Scientist: A glutamine sits in a loop beside the helices of this site on the flagellar protein FliJ, from Planctomycetota. Here are the sequences.

Target: MAEFRFQLATLLRLRQTARDECRLRLAEARRNEEDLRDRLTRLADERKRLQSRRRRAAPTGDVDVDGVVEIERYAAMLDSEESRLNTRLTTLAGEIDLHRQSLLKADREAQSLEKLRDKQLHRHRREENRKEEKLQNETALAVQSLGR

Starting antibody Fv: VH: EVQLQESGPSLVKPSQTLSLTCSVTGDSITNQFWSWIRKFPGNKLEYMGYITNDGFAVYHPSLKSRISITRDTSKNQHYLQLSSVTTEDTATYYCANGGGDYWGEGTLVTVSA VL: DIVLTQSPATLSVTPGDSVSLSCRASQSVEDALHWYQQKSHESPRLLIKYANELESGIPSRFSGSGSGTDFTLSINSVETEDFGMYFCQQFKSVIPTFGGGTKLEIK

Here is the predicted structure of the unmutated complex.
């Protein structure tokens, strides 16, 4: 009989589940951060394109007032969107830190019981191996005694 | 072979903190989880709580506001503290290993004015 | 909380009788149940692990059966040294709990 059973299996399962939930929450927050950074990159690219339009329009003199106003209005919209996204990143960084701290706590609590389970499993296996070796040695000695 | 021995005062006054020590020999307290159990007059057992190998404690909900189980791995000891005791905390207190195959001899603690 | 109800509360028998002690759980504990004996002025002694596994050094007249919510400790041919208290303990929940005990006494 070699089945190993862990007495704190229910507590271990609860802690592993809590750790997994913390991992999912952190992964979601990190995906949201990646999305916001990608949107900031696209805004930076659009700003470069707008600056090129500005330079080409300015050297020839101020012939088209409506075009200049449109470019400046679009630049203000890009600035506003960038500010909004940076504010969301700042808020999200705080959320990520909270999720990381929660995951560290949950992971430590689960690892504590995993280490105990592993120690008890290792001890159980050593005891089962010792019993099997003792039985084999006793059987071998009994056979040897009969053949002598 | 694992051996456990409880020690501490046998008489505690109401409203004080009961403090007990469990001394373990024959194994490191980091290799198991360890529990405190008490037996009331009338032969009723209560599982008070346990401490894991890494020092995390779990308590019976009815005691959660008053109980603390801690350890000192260098002394191979774990400790029970029960605050704000009343005469209803009069019991024999046992420490045991997690498997329940080794128990201390128990120590009677009387809470009396 | 998982409540363990032991019956009967007291069982009076003559040495040589065979007896069964009952432990009923308020919800399933699977096989996460131990049986303990406690004689006067002694610490509890583990008899049966995981509902049906006899602890090393315990006489074979003791046996356990059941799973889920209904458990039985059986003593085949009670001896004079067997009189005392018997407790079941579940450890399915995060905090283990004990039953109220059965006193086995001489008739």
């Amino acid at each position: 009989m070699a089945e190993f059973r862990f007495q704190l299996a229910t507590l271990l399962r609860l802690r592993q589940t809590a750790r997994d939930e913390c991992r999912l929450r952190l992964a979601e927050a990190r995906r949201n951060e990646e999305d916001l950074r990608d949107r900031l990159t696209r805004l930076a690219d659009e700003r470069k394109r707008l600056q090129s339009r500005r330079r080409r329009a300015a050297p020839t003199g101020d012939v088209d007032v409506d075009g200049v106003v449109e470019i400046e209005r679009y630049a203000a919209m890009l600035d506003s969107e960038e500010s909004r996204l940076n504010t969301r990143l700042t808020t999200l960084a705080g959320e990520i830190d909270l999720h990381r701290q929660s995951l560290l706590k949950a992971d430590r609590e689960a690892q504590s019981l995993e280490k105990l389970r592993d120690k008890q499993l290792h001890r159980h296996r050593r005891e089962e191996n010792r019993k099997e070796e003792k039985l084999q040695n006793e059987t071998a000695l009994a056979v040897q005694s009969l053949g002598r | 072979e694992v051996q456990l021995q409880e020690s501490g005062p046998s008489l505690v006054k109401p409203s004080q903190t009961l403090s007990l020590t469990c001394s373990v020999t024959g194994d490191s307290i980091t290799n198991q989880f360890w529990s405190w159990i008490r037996k009331f007059p009338g032969n009723k057992l209560e599982y008070m709580g346990y401490i894991t190998n890494d020092g995390f404690a779990v308590y019976h909900p009815s005691l959660k506001s008053r109980i603390s189980i801690t350890r000192d791995t260098s002394k191979n000891q774990h400790y029970l503290q029960l605050s704000s005791v009343t005469t209803e905390d009069t019991a024999t207190y046992y420490c045991a290993n997690g498997g329940g195959d080794y128990w201390g001899e128990g120590t009677l603690v009387t809470v009396s004015a | 909380d998982i409540v363990l109800t032991q019956s009967p509360a007291t069982l009076s028998v003559t040495p040589g009788d065979s007896v069964s002690l009952s432990c009923r759980a308020s919800q399933s504990v699977e096989d996460a149940l131990h049986w303990y004996q406690q004689k006067s002025h002694e610490s509890p002694r583990l008899l049966i692990k995981y509902a049906n596994e006899l602890e090393s050094g315990i006489p074979s007249r003791f046996s356990g059966s059941g799973s889920g919510t209904d458990f039985t400790l059986s003593i085949n041919s009670v001896e004079t040294e067997d009189f005392g208290m018997y407790f079941c303990q579940q450890f399915k929940s995060v905090i283990p709990t004990f039953g109220g005990g059965t006193k086995l006494e001489i008739k």

How does the antibody meet it?

Colleague: That glutamine, Gln7, lies against heavy-chain (HC) Phe33 and light-chain (LC) Phe91. Leu8, Leu11, Leu113 and Leu116 offer hydrophobic surface, while Arg5 and Arg123 form salt bridges. Residues without HC or LC are the target's, and numbering is sequential along each chain. Every structure and effect here is computed by modelling the interface, not measured.

Scientist: What about alanine in place of HC Asn31, with tyrosine in place of LC Phe91?

Colleague: The pair is predicted to be harmless. Asn31 only grazes the helix around Lys119, and tyrosine keeps the ring against Gln7. HC Gly98 loses its backbone hydrogen bond to Gln7, but nothing improves or suffers overall. The start remains the reference, our best design so far.

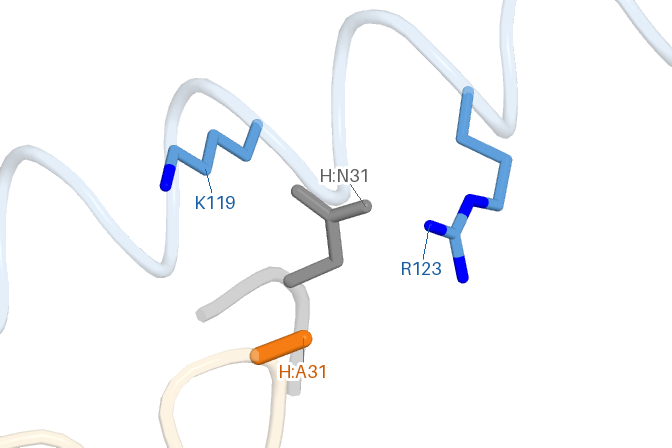
Alanine in place of HC Asn31 near Lys119 and Arg123, with the old side chain gray, the new orange and the target blue. In every panel, a dashed line is a polar contact in that particular model; a bond that most other predictions lack is treated as absent in the text.

Scientist: Phenylalanine in place of LC Tyr50?

Colleague: Also predicted to be harmless. Either ring rests against Arg5, so the hydroxyl seems dispensable. We keep the reference.

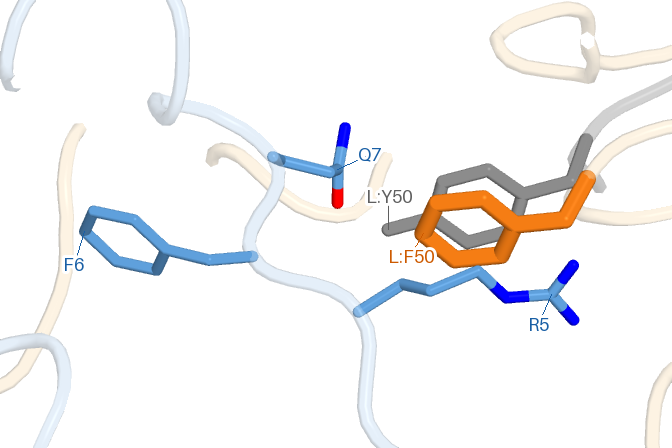
Phenylalanine in place of LC Tyr50, with Arg5, Phe6 and Gln7.

Scientist: Serine in place of HC Phe33, and tryptophan in place of HC Phe56?

Colleague: This variant is predicted to be very harmful, and cannot be placed reliably on the target. Phe33 covered Gln7, Leu8 and Leu116, while Phe56 lay against Arg15 and Glu109. Serine may leave a hollow, or tryptophan may crowd its neighbors.

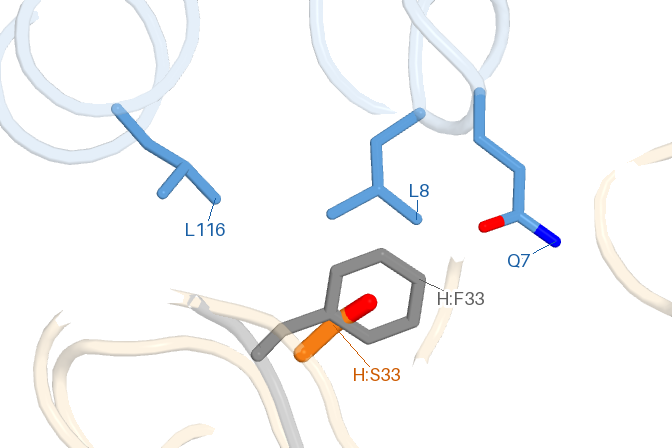
Serine in place of HC Phe33, with Gln7, Leu8 and Leu116.

Scientist: Arginine in place of HC Tyr50?

Colleague: That is predicted to be harmful. Tyrosine touches Leu8 and Leu11, but arginine keeps only Leu8, and HC Thr52 loses Leu113. A charged group probably suits this greasy patch poorly.

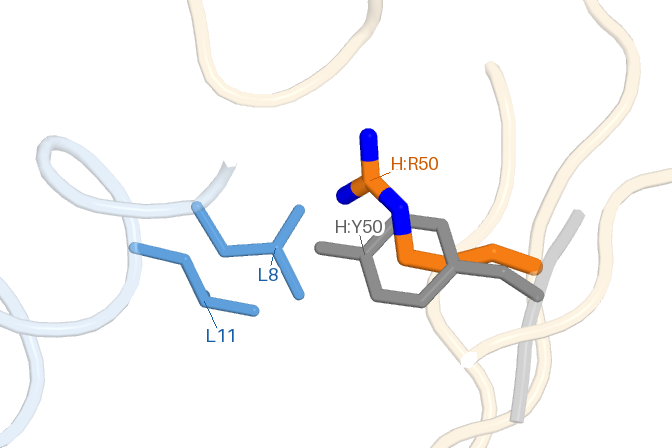
Arginine in place of HC Tyr50, with Leu8 and Leu11.

Scientist: Isoleucine in place of HC Gly99, and glutamate in place of HC Asp101?

Colleague: Together they are predicted to be helpful, and become the reference. Glycine hardly reached Gln7, whereas isoleucine lies against it and hydrogen-bonds through its backbone. Glutamate, longer than aspartate, adds a hydrogen bond to Gln7 where there was no stable contact. HC Gly98 gives up its bond, and LC Phe91 moves to Leu8. Holding Gln7 more closely may explain the gain, though neither change can claim it alone.

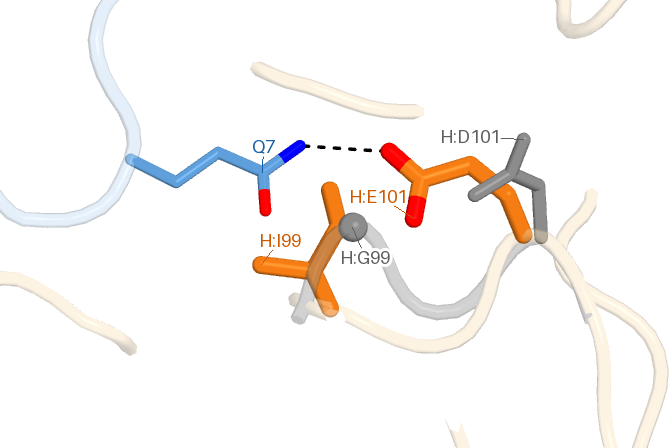
Isoleucine in place of HC Gly99 and glutamate in place of HC Asp101 beside Gln7, with the old binder laid onto the new pose.

Scientist: Serine in place of HC Gly98?

Colleague: It is predicted to be strongly harmful. Serine gains a backbone hydrogen bond to Gln7, but HC Glu101 loses its own, and LC Phe91 slips from Leu8 back to Gln7. That rearrangement may be the cost in this setting.

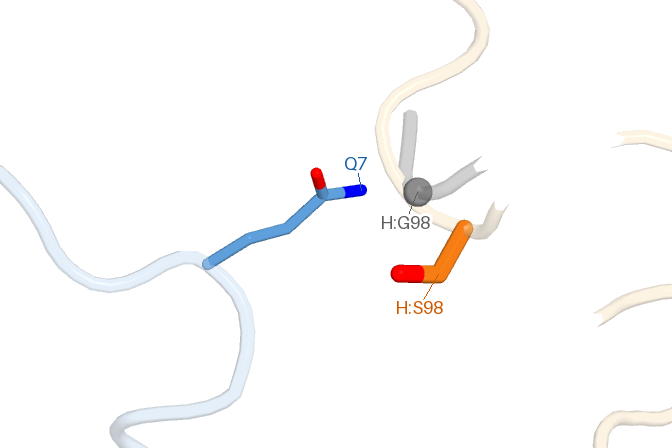
Serine in place of HC Gly98, beside Gln7.

Scientist: Leucine in place of HC Gly98, with glutamine in place of HC Glu101?

Colleague: Again the variant is predicted to be very harmful. Glutamine still bonds to Gln7, but the antibody shifts and leucine merely brushes Leu11. HC Phe33 leaves Gln7 and Leu8, and HC Tyr50 leaves Leu8. Leucine's bulk is a plausible but unproven cause.

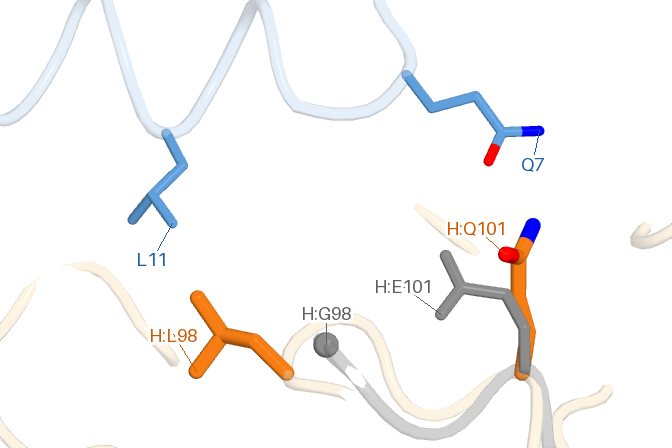
Leucine in place of HC Gly98 and glutamine in place of HC Glu101, with Gln7 and Leu11, the old binder laid onto the new pose.

Scientist: Lysine in place of HC Asn53, and alanine in place of HC Val58?

Colleague: These are predicted to be severely harmful, leaving no dependable placement. Asn53 bonded to the backbone of Ser112 and leaned on Leu116, while Val58 only skimmed Leu11. Lysine may fit badly against this positively charged helix, though alanine could contribute.

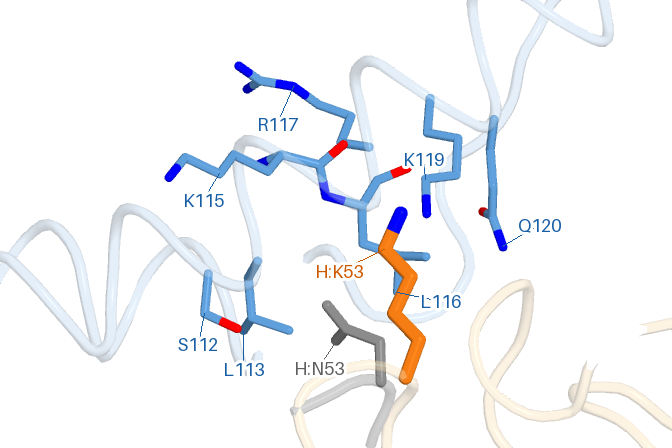
Lysine in place of HC Asn53 near Ser112, Lys115 and Leu116, with the variant laid onto the earlier pose.

Scientist: Tyrosine in place of HC Phe33?

Colleague: That lone hydroxyl is predicted to be very harmful. Tyrosine keeps Leu8 and now hydrogen-bonds to Gln7, but HC Glu101 loses Gln7 and LC Phe91 loses Leu8. The new bond seems to displace a better arrangement.

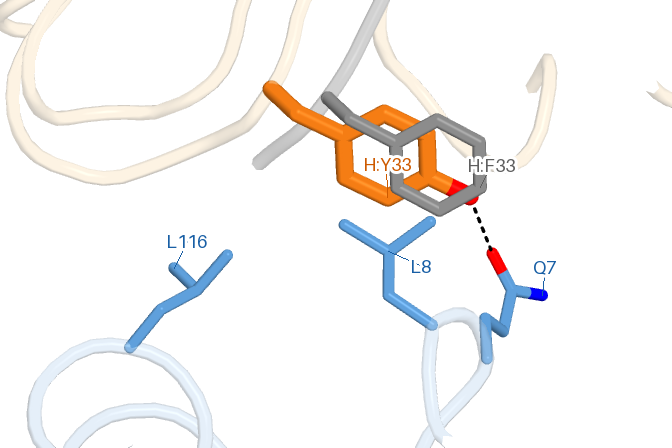
Tyrosine in place of HC Phe33, with Gln7, Leu8 and Leu116.

Scientist: Isoleucine in place of HC Thr52?

Colleague: This change is predicted to be helpful, and joins the reference. Threonine scarcely met Leu8 and Leu11, while isoleucine nestles against both and Leu113. It stays branched but trades a hydroxyl for more hydrocarbon, which likely fills the leucine patch better.

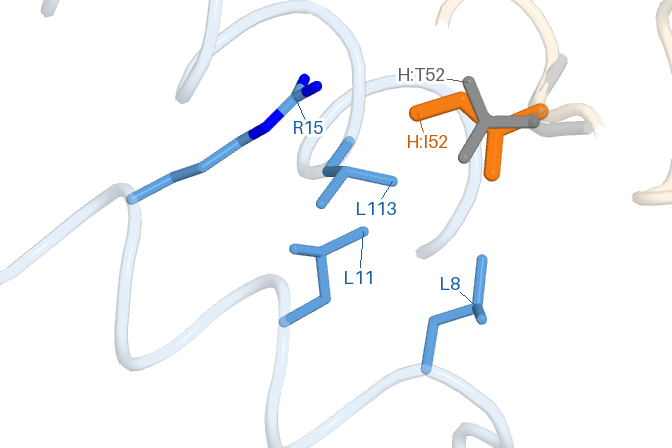
Isoleucine in place of HC Thr52, with Leu8, Leu11, Arg15 and Leu113.

Scientist: Glutamate in place of HC Asp54, with serine in place of HC Gly98?

Colleague: The combination is predicted to be harmless, so the reference stands. Glutamate drops aspartate's salt bridge to Arg15 and hydrogen bond to Ser112, and serine only grazes Gln7 and Gln120. HC Phe33 gains Leu116 and HC Tyr50 gains Leu11, perhaps compensating. The contacts don't settle why serine is tolerated this time.

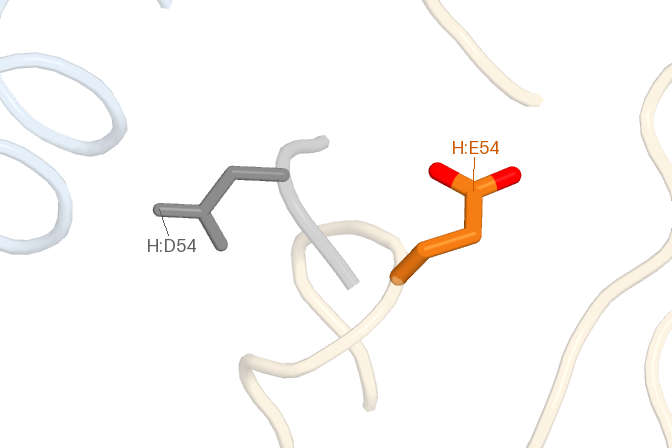
Glutamate in place of HC Asp54, with the old binder laid onto the new pose and no target residue near enough to draw.

Scientist: Glycine in place of HC Asp27, and alanine in place of HC Asp54?

Colleague: They are predicted to be very harmful, and no convincing complex emerges. The aspartates paired with Arg123 and Arg15 respectively. Since the Arg15 bridge was expendable in the previous variant, losing the Arg123 bridge, or both acids together, may matter more.

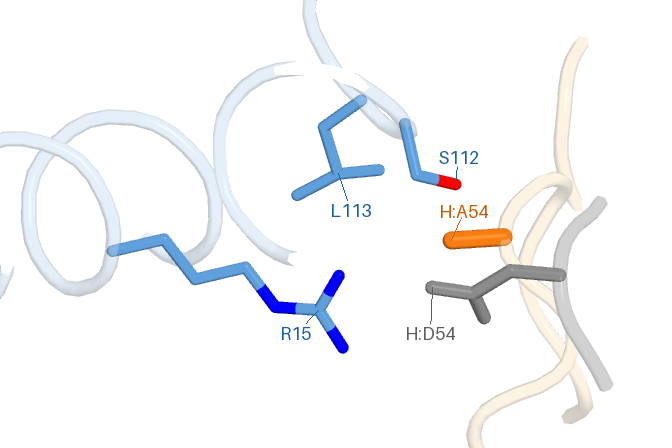
Alanine in place of HC Asp54 near Arg15, Ser112 and Leu113, with the variant laid onto the earlier pose.

Scientist: Valine in place of HC Phe33, and aspartate in place of HC Phe56?

Colleague: This pair is predicted to be strongly harmful. Valine keeps Leu8 but misses Gln7, and HC Ile52 loses Leu8. Aspartate turns a faint touch on Arg15 into a salt bridge, but sits near like-charged Glu109. Either the missing rings or repulsion could be responsible.

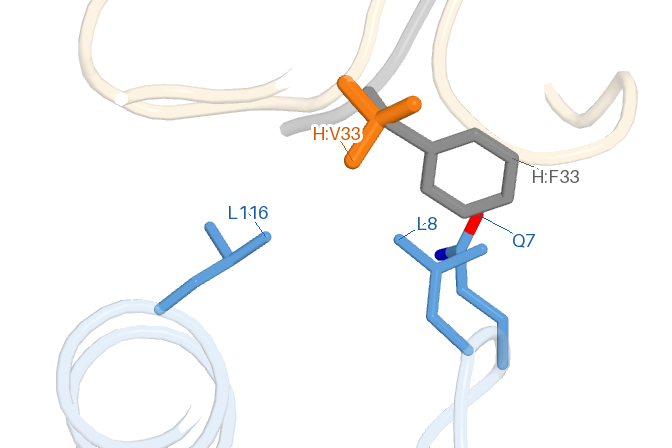
Valine in place of HC Phe33, with Gln7, Leu8 and Leu116.

Scientist: Lysine in place of both HC Asp27 and HC Phe56?

Colleague: That is predicted to be very harmful. The Arg123 bridge disappears, HC Asn31 lets go of Lys119 and Arg123, and HC Lys56 hardly reaches Glu109. Added positive charge probably suits this basic surface poorly.

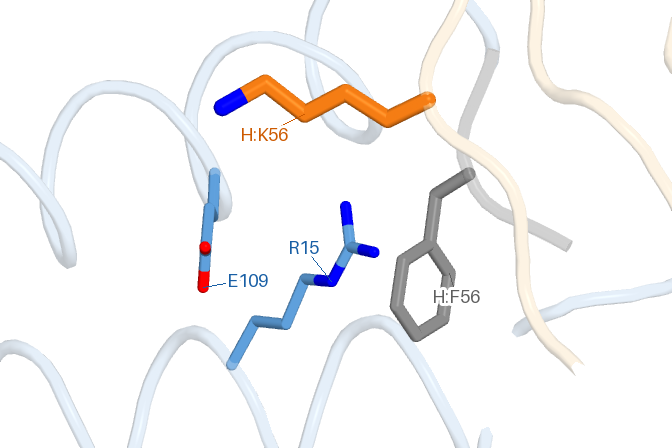
Lysine in place of HC Phe56, with Arg15 and Glu109.

Scientist: Which design comes out best?

Colleague: The one carrying HC Ile52, Ile99 and Glu101. It is predicted to be far better than the start, with moderate confidence in its interface.

Its sequence: VH: EVQLQESGPSLVKPSQTLSLTCSVTGDSITNQFWSWIRKFPGNKLEYMGYIINDGFAVYHPSLKSRISITRDTSKNQHYLQLSSVTTEDTATYYCANGIGEYWGEGTLVTVSA VL: DIVLTQSPATLSVTPGDSVSLSCRASQSVEDALHWYQQKSHESPRLLIKYANELESGIPSRFSGSGSGTDFTLSINSVETEDFGMYFCQQFKSVIPTFGGGTKLEIK

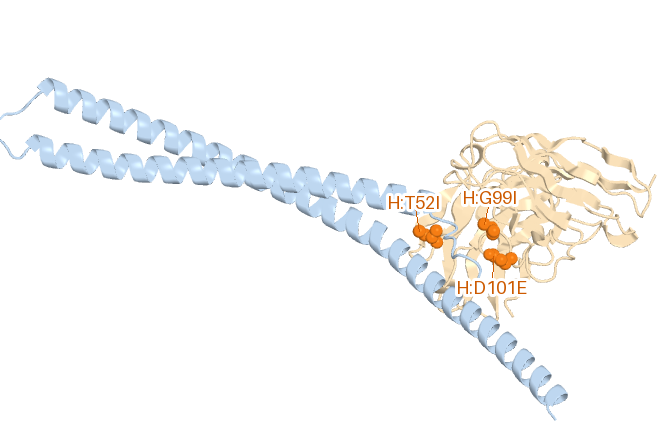
The final complex, with the target pale blue, the binder pale orange and the changed side chains as orange spheres.

Scientist: So what does this target want?

Colleague: The predictions favor hydrophobic side chains over the leucines, namely HC Phe33, Tyr50 and Ile52, and the HC Ile99 and Glu101 pair around Gln7. They favor keeping acids opposite the arginines, especially HC Asp27 at Arg123, with LC Asp31 and Glu53 at Arg5 present throughout but untested. LC position 50 accepts phenylalanine or tyrosine. Glycine is safest at HC 98, and asparagine at HC 53. They disfavor replacing HC Phe33, adding positive charge, and gaining a hydrogen bond to Gln7 at the expense of HC Glu101's.